Shaping a Minibinder for a YrhB Domain

A tryptophan sat in a loop of the target, among glycines and prolines, with charged side chains and a helical phenylalanine elsewhere in the site. The target was a YrhB domain-containing protein from Pseudomonadota, possibly just one domain of it, and the binder was a 67-residue design that met it with two helices. Every structure and every shift in binding was computed, and none was checked by experiment.

Target sequence: MSIDQLQAEQKAREYINSIASFEGEYELVSSRIREESDGWYFSYQSAEFLWAGDFNKSLVGNWPIFVSLDGLCIGPRRPGMPFVNP

Starting binder: MSEKLKRLKRMYDKADETFDEMMEEFIRLMRSGDEEKRKEIEELFEYMIDEAKALLKLKELIAEAEQ

Predicted structure:
């Protein structure tokens, strides 16, 4: 069963919140949502950087979060590489 | 060294490593000659540009912090 983009977004938010517990709050970058035939890709960033412009809190080297069409595979994925569920 | 400077240098090292990974993948995709990968190549290039901009900003901030 395929989920829709709003459900995929919620799953991506849950994922980034789970990895952010010790480093502050992360947020999805709404302008960088990409829909593909295999699922969705959500870029994310530190809320403090997005909100206050504090580059010292910016994330670097963070790949987008992939959410599969059925919502069962969730995690960072490099464009052009197959998703490997950790 | 200040904690700010240490953090900036760690950020730089991570961004530099990620950029190297992006470049390796970019070269692999270009050499494959697979036209169906054109969209992936264009997206990867945009990520590389973003990371390069971060590297440039980090160099600036590190230089300022070392003064």
């Amino acid at each position: 069963m395929s989920i829709d983009q709003l459900q995929a977004e919620q799953k991506a938010r849950e994922y980034i919140n789970s990895i952010a517990s010790f480093e502050g709050e992360y947020e999805l970058v709404s302008s960088r949502i990409r829909e593909e035939s295999d699922g969705w890709y959500f870029s994310y960033q530190s809320a403090e950087f997005l909100w206050a412009g504090d580059f010292n809190k910016s994330l670097v080297g963070n790949w987008p979060i992939f959410v599969s069409l059925d919502g069962l595979c969730i995690g960072p994925r490099r464009p052009g590489m197959p998703f490997v569920n950790p | 060294m200040s904690e700010k400077l240490k953090r900036l240098k760690r950020m730089y090292d991570k961004a530099d490593e990620t950029f190297d990974e992006m470049m390796e993948e970019f070269i692999r995709l270009m050499r494959s000659g697979d036209e169906e990968k054109r969209k992936e190549i264009e997206e990867l290039f945009e990520y590389m540009i973003d990371e390069a901009k971060a590297l440039l900003k980090l160099k600036e901030l590190i230089a300022e912090a070392e003064q």

Each mutant carried substitutions in the binder and was compared with the parent, meaning the best design up to that point.

We begin with Met11→Arg/Glu25→Gln/Lys39→Ala. Met11, in the first helix, had rested on the target's Phe55, Ser58 and Val60, and Glu25 on its Met81. Lys39, in the second helix, had formed a salt bridge with target Glu36. Together the substitutions yielded a much tighter predicted binder, which became the parent. Arg11 hydrogen-bonded to the target's Ser58 and Phe55 backbone, Gln25 reached the Pro79 backbone, and Ala39 made little contact. Offering donors to backbone carbonyls probably helped, though no single substitution could take the credit.

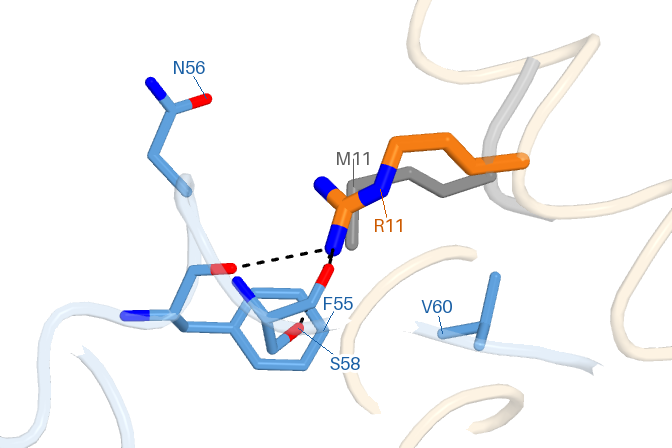
Met11→Arg near target Phe55, Asn56, Ser58 and Val60, with the old side chain gray, the new one orange and target residues blue. Here and below, any dashes link polar atoms that lie close in one sampled model; the description keeps to bonds found in a majority of the models.

Next came Glu43→Thr, in the second helix, where the glutamate had paired with target Arg34. This mutant was computed to bind more strongly and became the parent. The threonine hydrogen-bonded to both Arg34 and Glu36 of the target, while binder Glu42 and Glu46 took up salt bridges with Arg34. A neutral hydroxyl, able to donate and accept, may suit these opposite charges better than an acid.

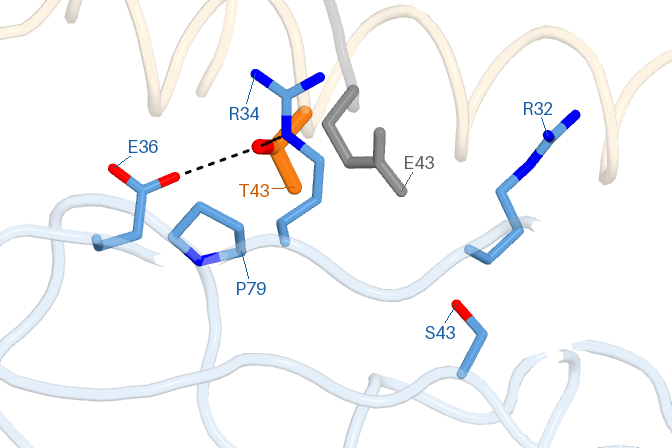
Glu43→Thr with target Arg32, Arg34, Glu36, Ser43 and Pro79.

Glu42→Lys reversed the charge on one of those new partners of target Arg34. Predicted affinity stayed about the same, as did the parent. The lysine found no lasting contact, so the bridge apparently contributed little.

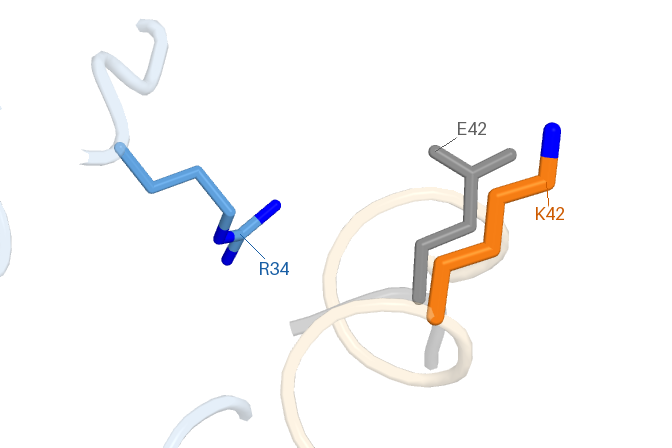
Glu42→Lys beside target Arg34.

Glu21→Ala trimmed a first-helix residue that had bridged to target Arg78. The binder was expected to hold about as tightly, and the parent stood. Alanine settled against target Trp63, perhaps offsetting the lost charge pair.

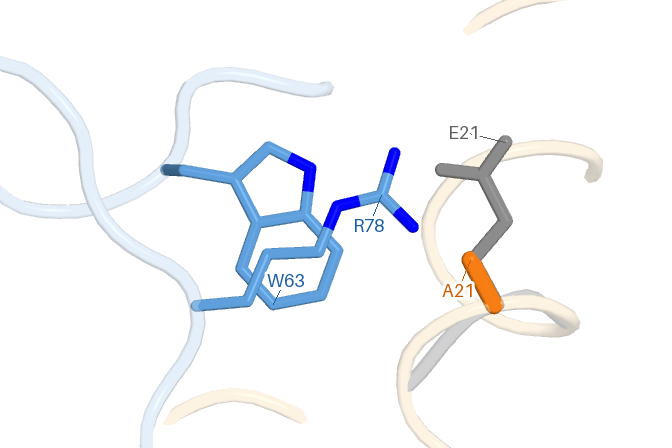
Glu21→Ala with target Trp63 and Arg78.

Leu58→Phe enlarged a second-helix residue lying against target Phe55. It yielded a far looser binder in the prediction and was dropped. The ring touched the target's Phe55 and Val60, but binder Arg7, Lys14 and Thr18 lost contacts with target Asn56, Gly61 and Trp63, respectively. The extra bulk may have unseated the first helix.

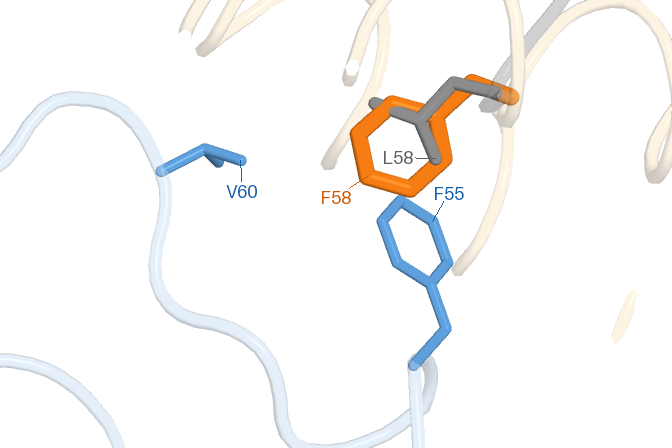
Leu58→Phe with target Phe55 and Val60.

In Gln25→Arg/Leu58→Phe/Leu61→Tyr, the glutamine had touched the target's Pro79 backbone and Met81, and both leucines its Phe55. This mutant was modelled as binding far more weakly and was set aside. It could not be placed reliably on the target, leaving no contacts to interpret, although Phe58 alone had already been costly.

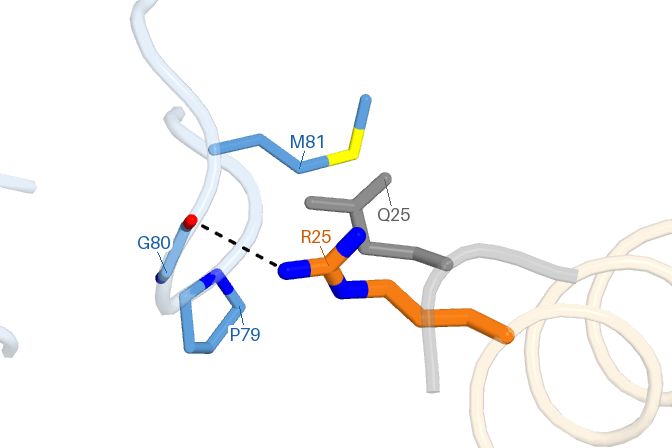
Gln25→Arg with target Pro79, Gly80 and Met81.

Arg11→Phe replaced the side chain that hydrogen-bonded to target Phe55 and Ser58. Predicted affinity fell sharply, and arginine stayed. Again the binding arrangement was uncertain. A phenyl ring cannot donate hydrogen bonds, and its bulk may also have fitted poorly.

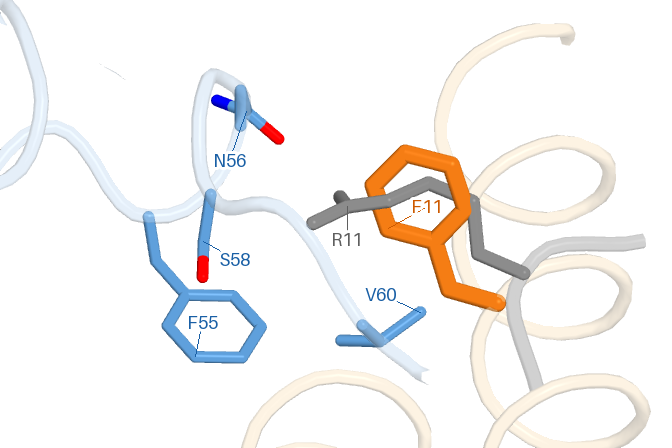
Arg11→Phe with target Phe55, Asn56, Ser58 and Val60.

Gln25→Glu/Glu46→Trp/Asp50→Trp altered the hydrogen-bond donor to target Pro79 and the second-helix acids paired with target Arg34 and Arg32. The binder was expected to hold far less tightly and was discarded. Glu25 kept only its contact with target Met81, Trp46 merely grazed Arg34, and Trp50 leaned on Arg32. Packing seemingly could not replace the polar interactions, but the individual costs were unresolved.

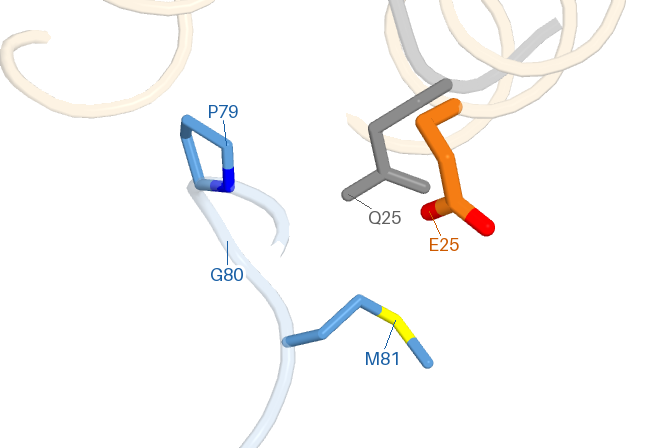
Gln25→Glu with target Pro79, Gly80 and Met81.

Then came Thr18→Asn/Gln25→Phe/Tyr47→Trp. Thr18 had touched the target's Gly61 and Trp63, Gln25 its Pro79 and Met81, and Tyr47, in the second helix, its Pro64 and Pro79. The result was a much looser predicted binder, so the parent remained. Asn18 hydrogen-bonded to target Trp63, Phe25 spread over Trp63, Arg78 and Met81, and Trp47 added Tyr41 and Ser43. These gains did not explain the decline, though losing the glutamine's bond to the target backbone may have contributed.

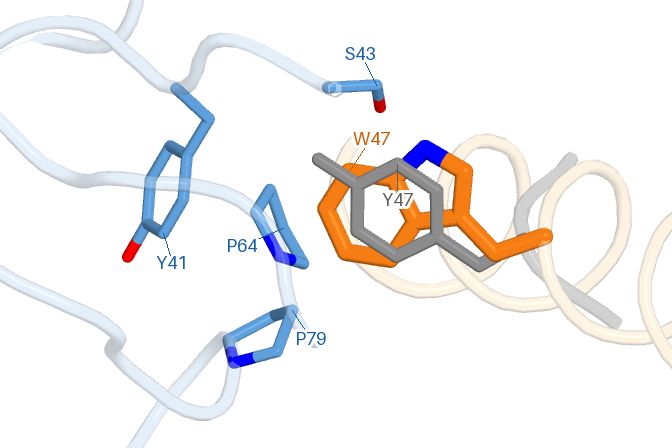
Tyr47→Trp with target Tyr41, Ser43, Pro64 and Pro79.

Glu42→Gln neutralized an acid paired with target Arg34. This mutant was computed to bind about as strongly as the parent and was not adopted. Like lysine, glutamine made no persistent contact, again suggesting a dispensable salt bridge.

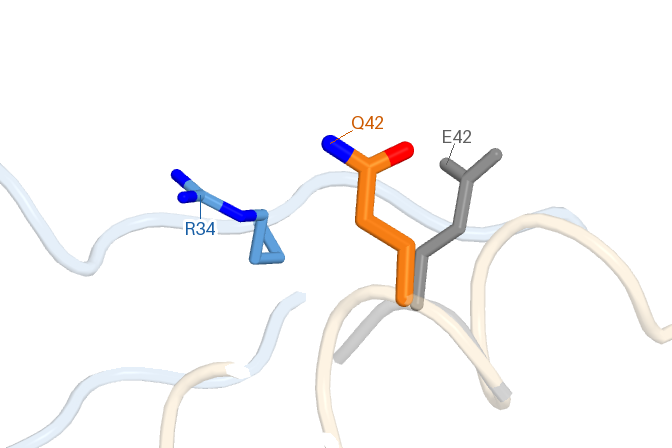
Glu42→Gln beside target Arg34.

Leu58→Ile reshaped the side chain against target Phe55. Predicted affinity was essentially unchanged, and leucine stayed. Isoleucine preserved the contact, suggesting that this spot accepted different branching more readily than an aromatic ring.

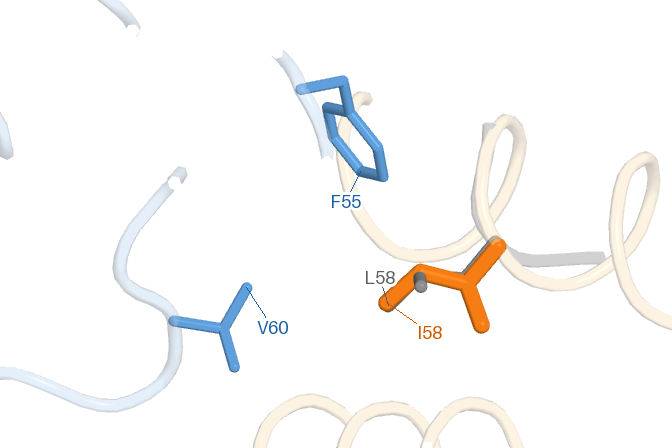
Leu58→Ile with target Phe55 and Val60.

In Arg11→Lys/Met30→Lys/Tyr47→Trp, Arg11 had bonded to the target's Phe55 and Ser58, Met30 had no stable partner, and Tyr47 had lain on its Pro64 and Pro79. The binder was expected to hold much less tightly and went no further. Lys11 still bonded to the target backbone, Lys30 remained unengaged, and Trp47 again reached target Tyr41 and Ser43. Binder Arg7, however, lost its hydrogen bonds to target Asn56. That loss or the bulky tryptophan could have mattered, but neither was isolated.

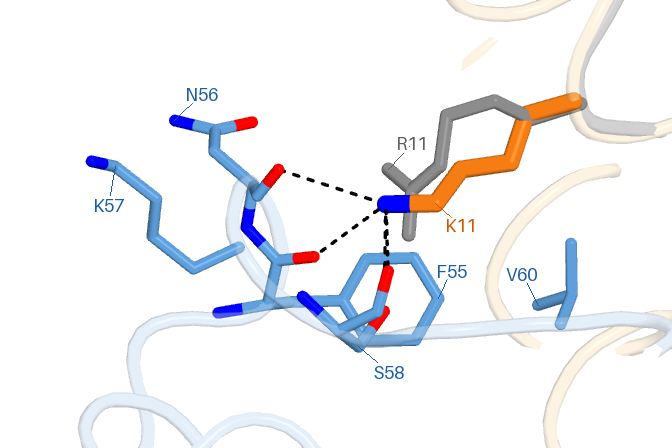
Arg11→Lys with target Phe55, Asn56, Lys57, Ser58 and Val60.

Arg28→Glu/Asp50→Asn/Glu51→Asp changed residues that had, respectively, brushed the target's Met81, bridged to its Arg32 and hydrogen-bonded to its Gly61 backbone. It yielded a far looser modelled binder and was rejected. Glu28 and Asp51 had no regular partners, and Asn50 scarcely met target Arg32. Plausibly position 50 needed its charge or position 51 its reach, or both.

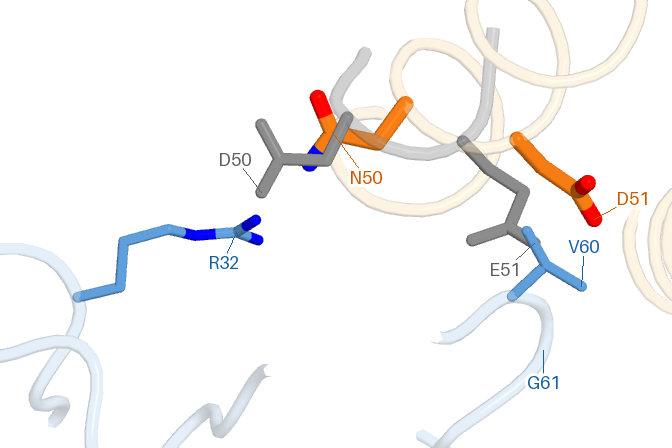
Asp50→Asn/Glu51→Asp with target Arg32, Val60 and Gly61.

Tyr47→Phe removed the hydroxyl from the ring lying on target Pro64 and Pro79. This mutant was predicted to bind about as strongly, leaving the parent in place. Phenylalanine kept both prolines and also touched target Tyr41 and Ser43, so the ring probably mattered more than the hydroxyl.

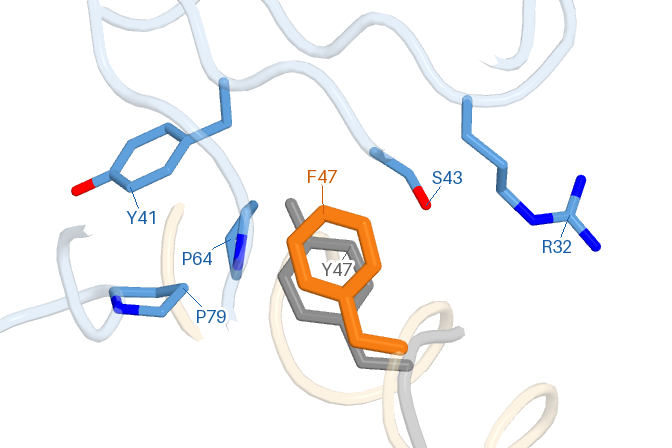
Tyr47→Phe with target Arg32, Tyr41, Ser43, Pro64 and Pro79.

Ala39→Lys restored the original residue where alanine's backbone had hydrogen-bonded to target Arg34. Predicted affinity hardly moved, and alanine was kept. The lysine only skimmed target Glu35 and Glu36, without its former salt bridge. This hinted that the first mutant owed its gain mainly to positions 11 or 25.

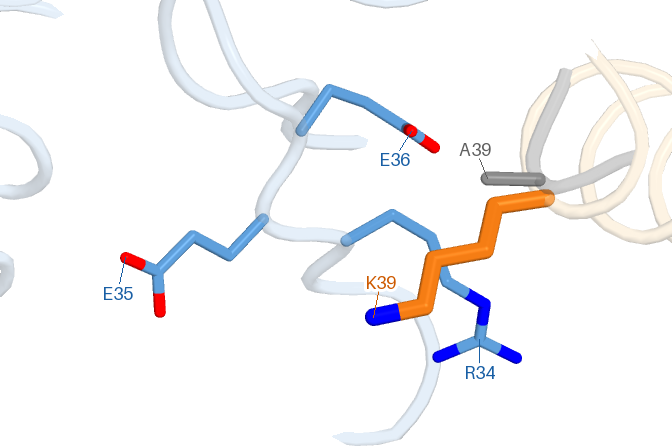
Ala39→Lys with target Arg34, Glu35 and Glu36.

Glu40→Met replaced a second-helix acid that touched target Pro79 and sat close to the like charge of target Glu36. The binder was expected to hold about as tightly, so the parent stood. Methionine lay against both residues, while binder Leu44 lost touch with target Trp63 and Pro79. Removing the repulsion was apparently not enough.

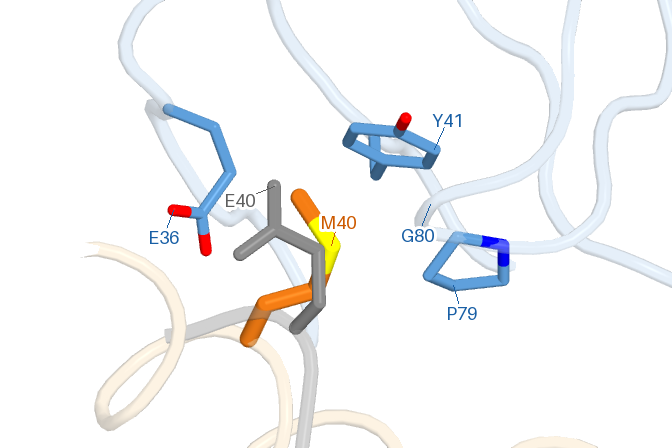
Glu40→Met with target Glu36, Tyr41, Pro79 and Gly80.

Glu40→Ser put a small hydroxyl in place of that same acid beside target Glu36 and Pro79. It yielded a tighter predicted binder and became the parent. Serine hydrogen-bonded to target Glu36 through both side chain and backbone, bonded to the Gly80 backbone and kept the Pro79 contact. Given the methionine result, these bonds and the small size probably counted for more than neutrality alone.

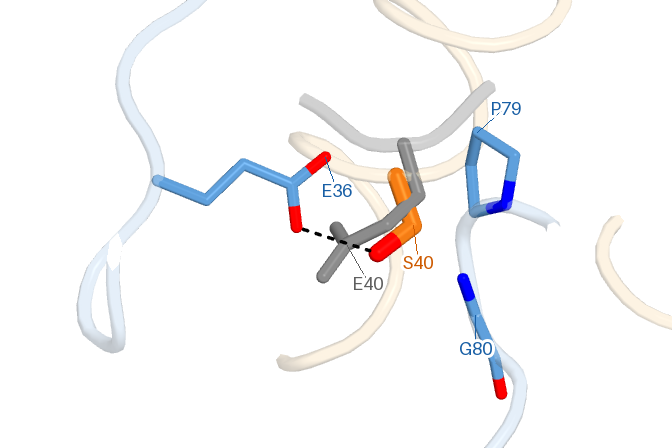
Glu40→Ser with target Glu36, Pro79 and Gly80.

That mutant was the best overall, carrying Met11→Arg/Glu25→Gln/Lys39→Ala/Glu40→Ser/Glu43→Thr. Its interface was modelled with confidence, and its predicted binding far exceeded that of the starting design.

Final binder: MSEKLKRLKRRYDKADETFDEMMEQFIRLMRSGDEEKRASIETLFEYMIDEAKALLKLKELIAEAEQ

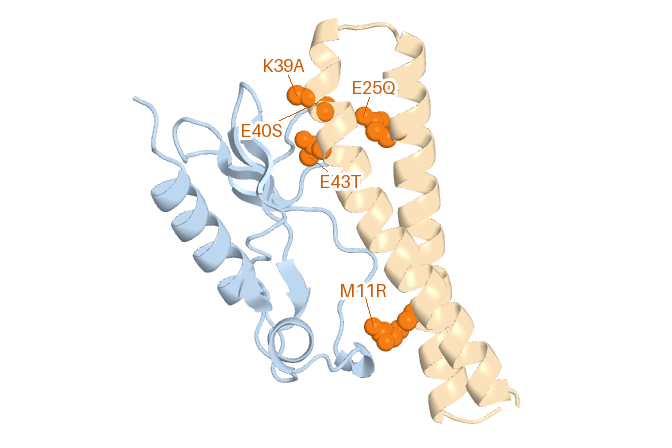
The whole final complex, with the target pale blue, the binder pale orange and side chains that differ from the start as orange spheres.

So what did this target want? The predictions favored well-placed polar groups around a modest hydrophobic contact. The clearest single gains came from small hydroxyl residues, binder Ser40 and Thr43, facing the target's Glu36 and Arg34. Arg11 and Gln25, which donated hydrogen bonds to the target backbone, were also favored, although glutamine was never tested alone. Binder position 58 suited leucine or isoleucine against target Phe55, and position 47 suited tyrosine or phenylalanine by target Pro64. On evidence from combined substitutions only, Asp50 and Glu51 seemed worth keeping for target Arg32 and Gly61. Binder Thr18 and Met22 covered target Trp63, though their separate worth was untested, while positions 21, 39 and 42 tolerated the changes tried.

The predictions argued against phenylalanine at binder positions 11 and 58, against acids at 40 and 43 near target Glu36 and, less certainly, against tryptophan at 47. Larger side chains often touched more of this target without improving predicted binding.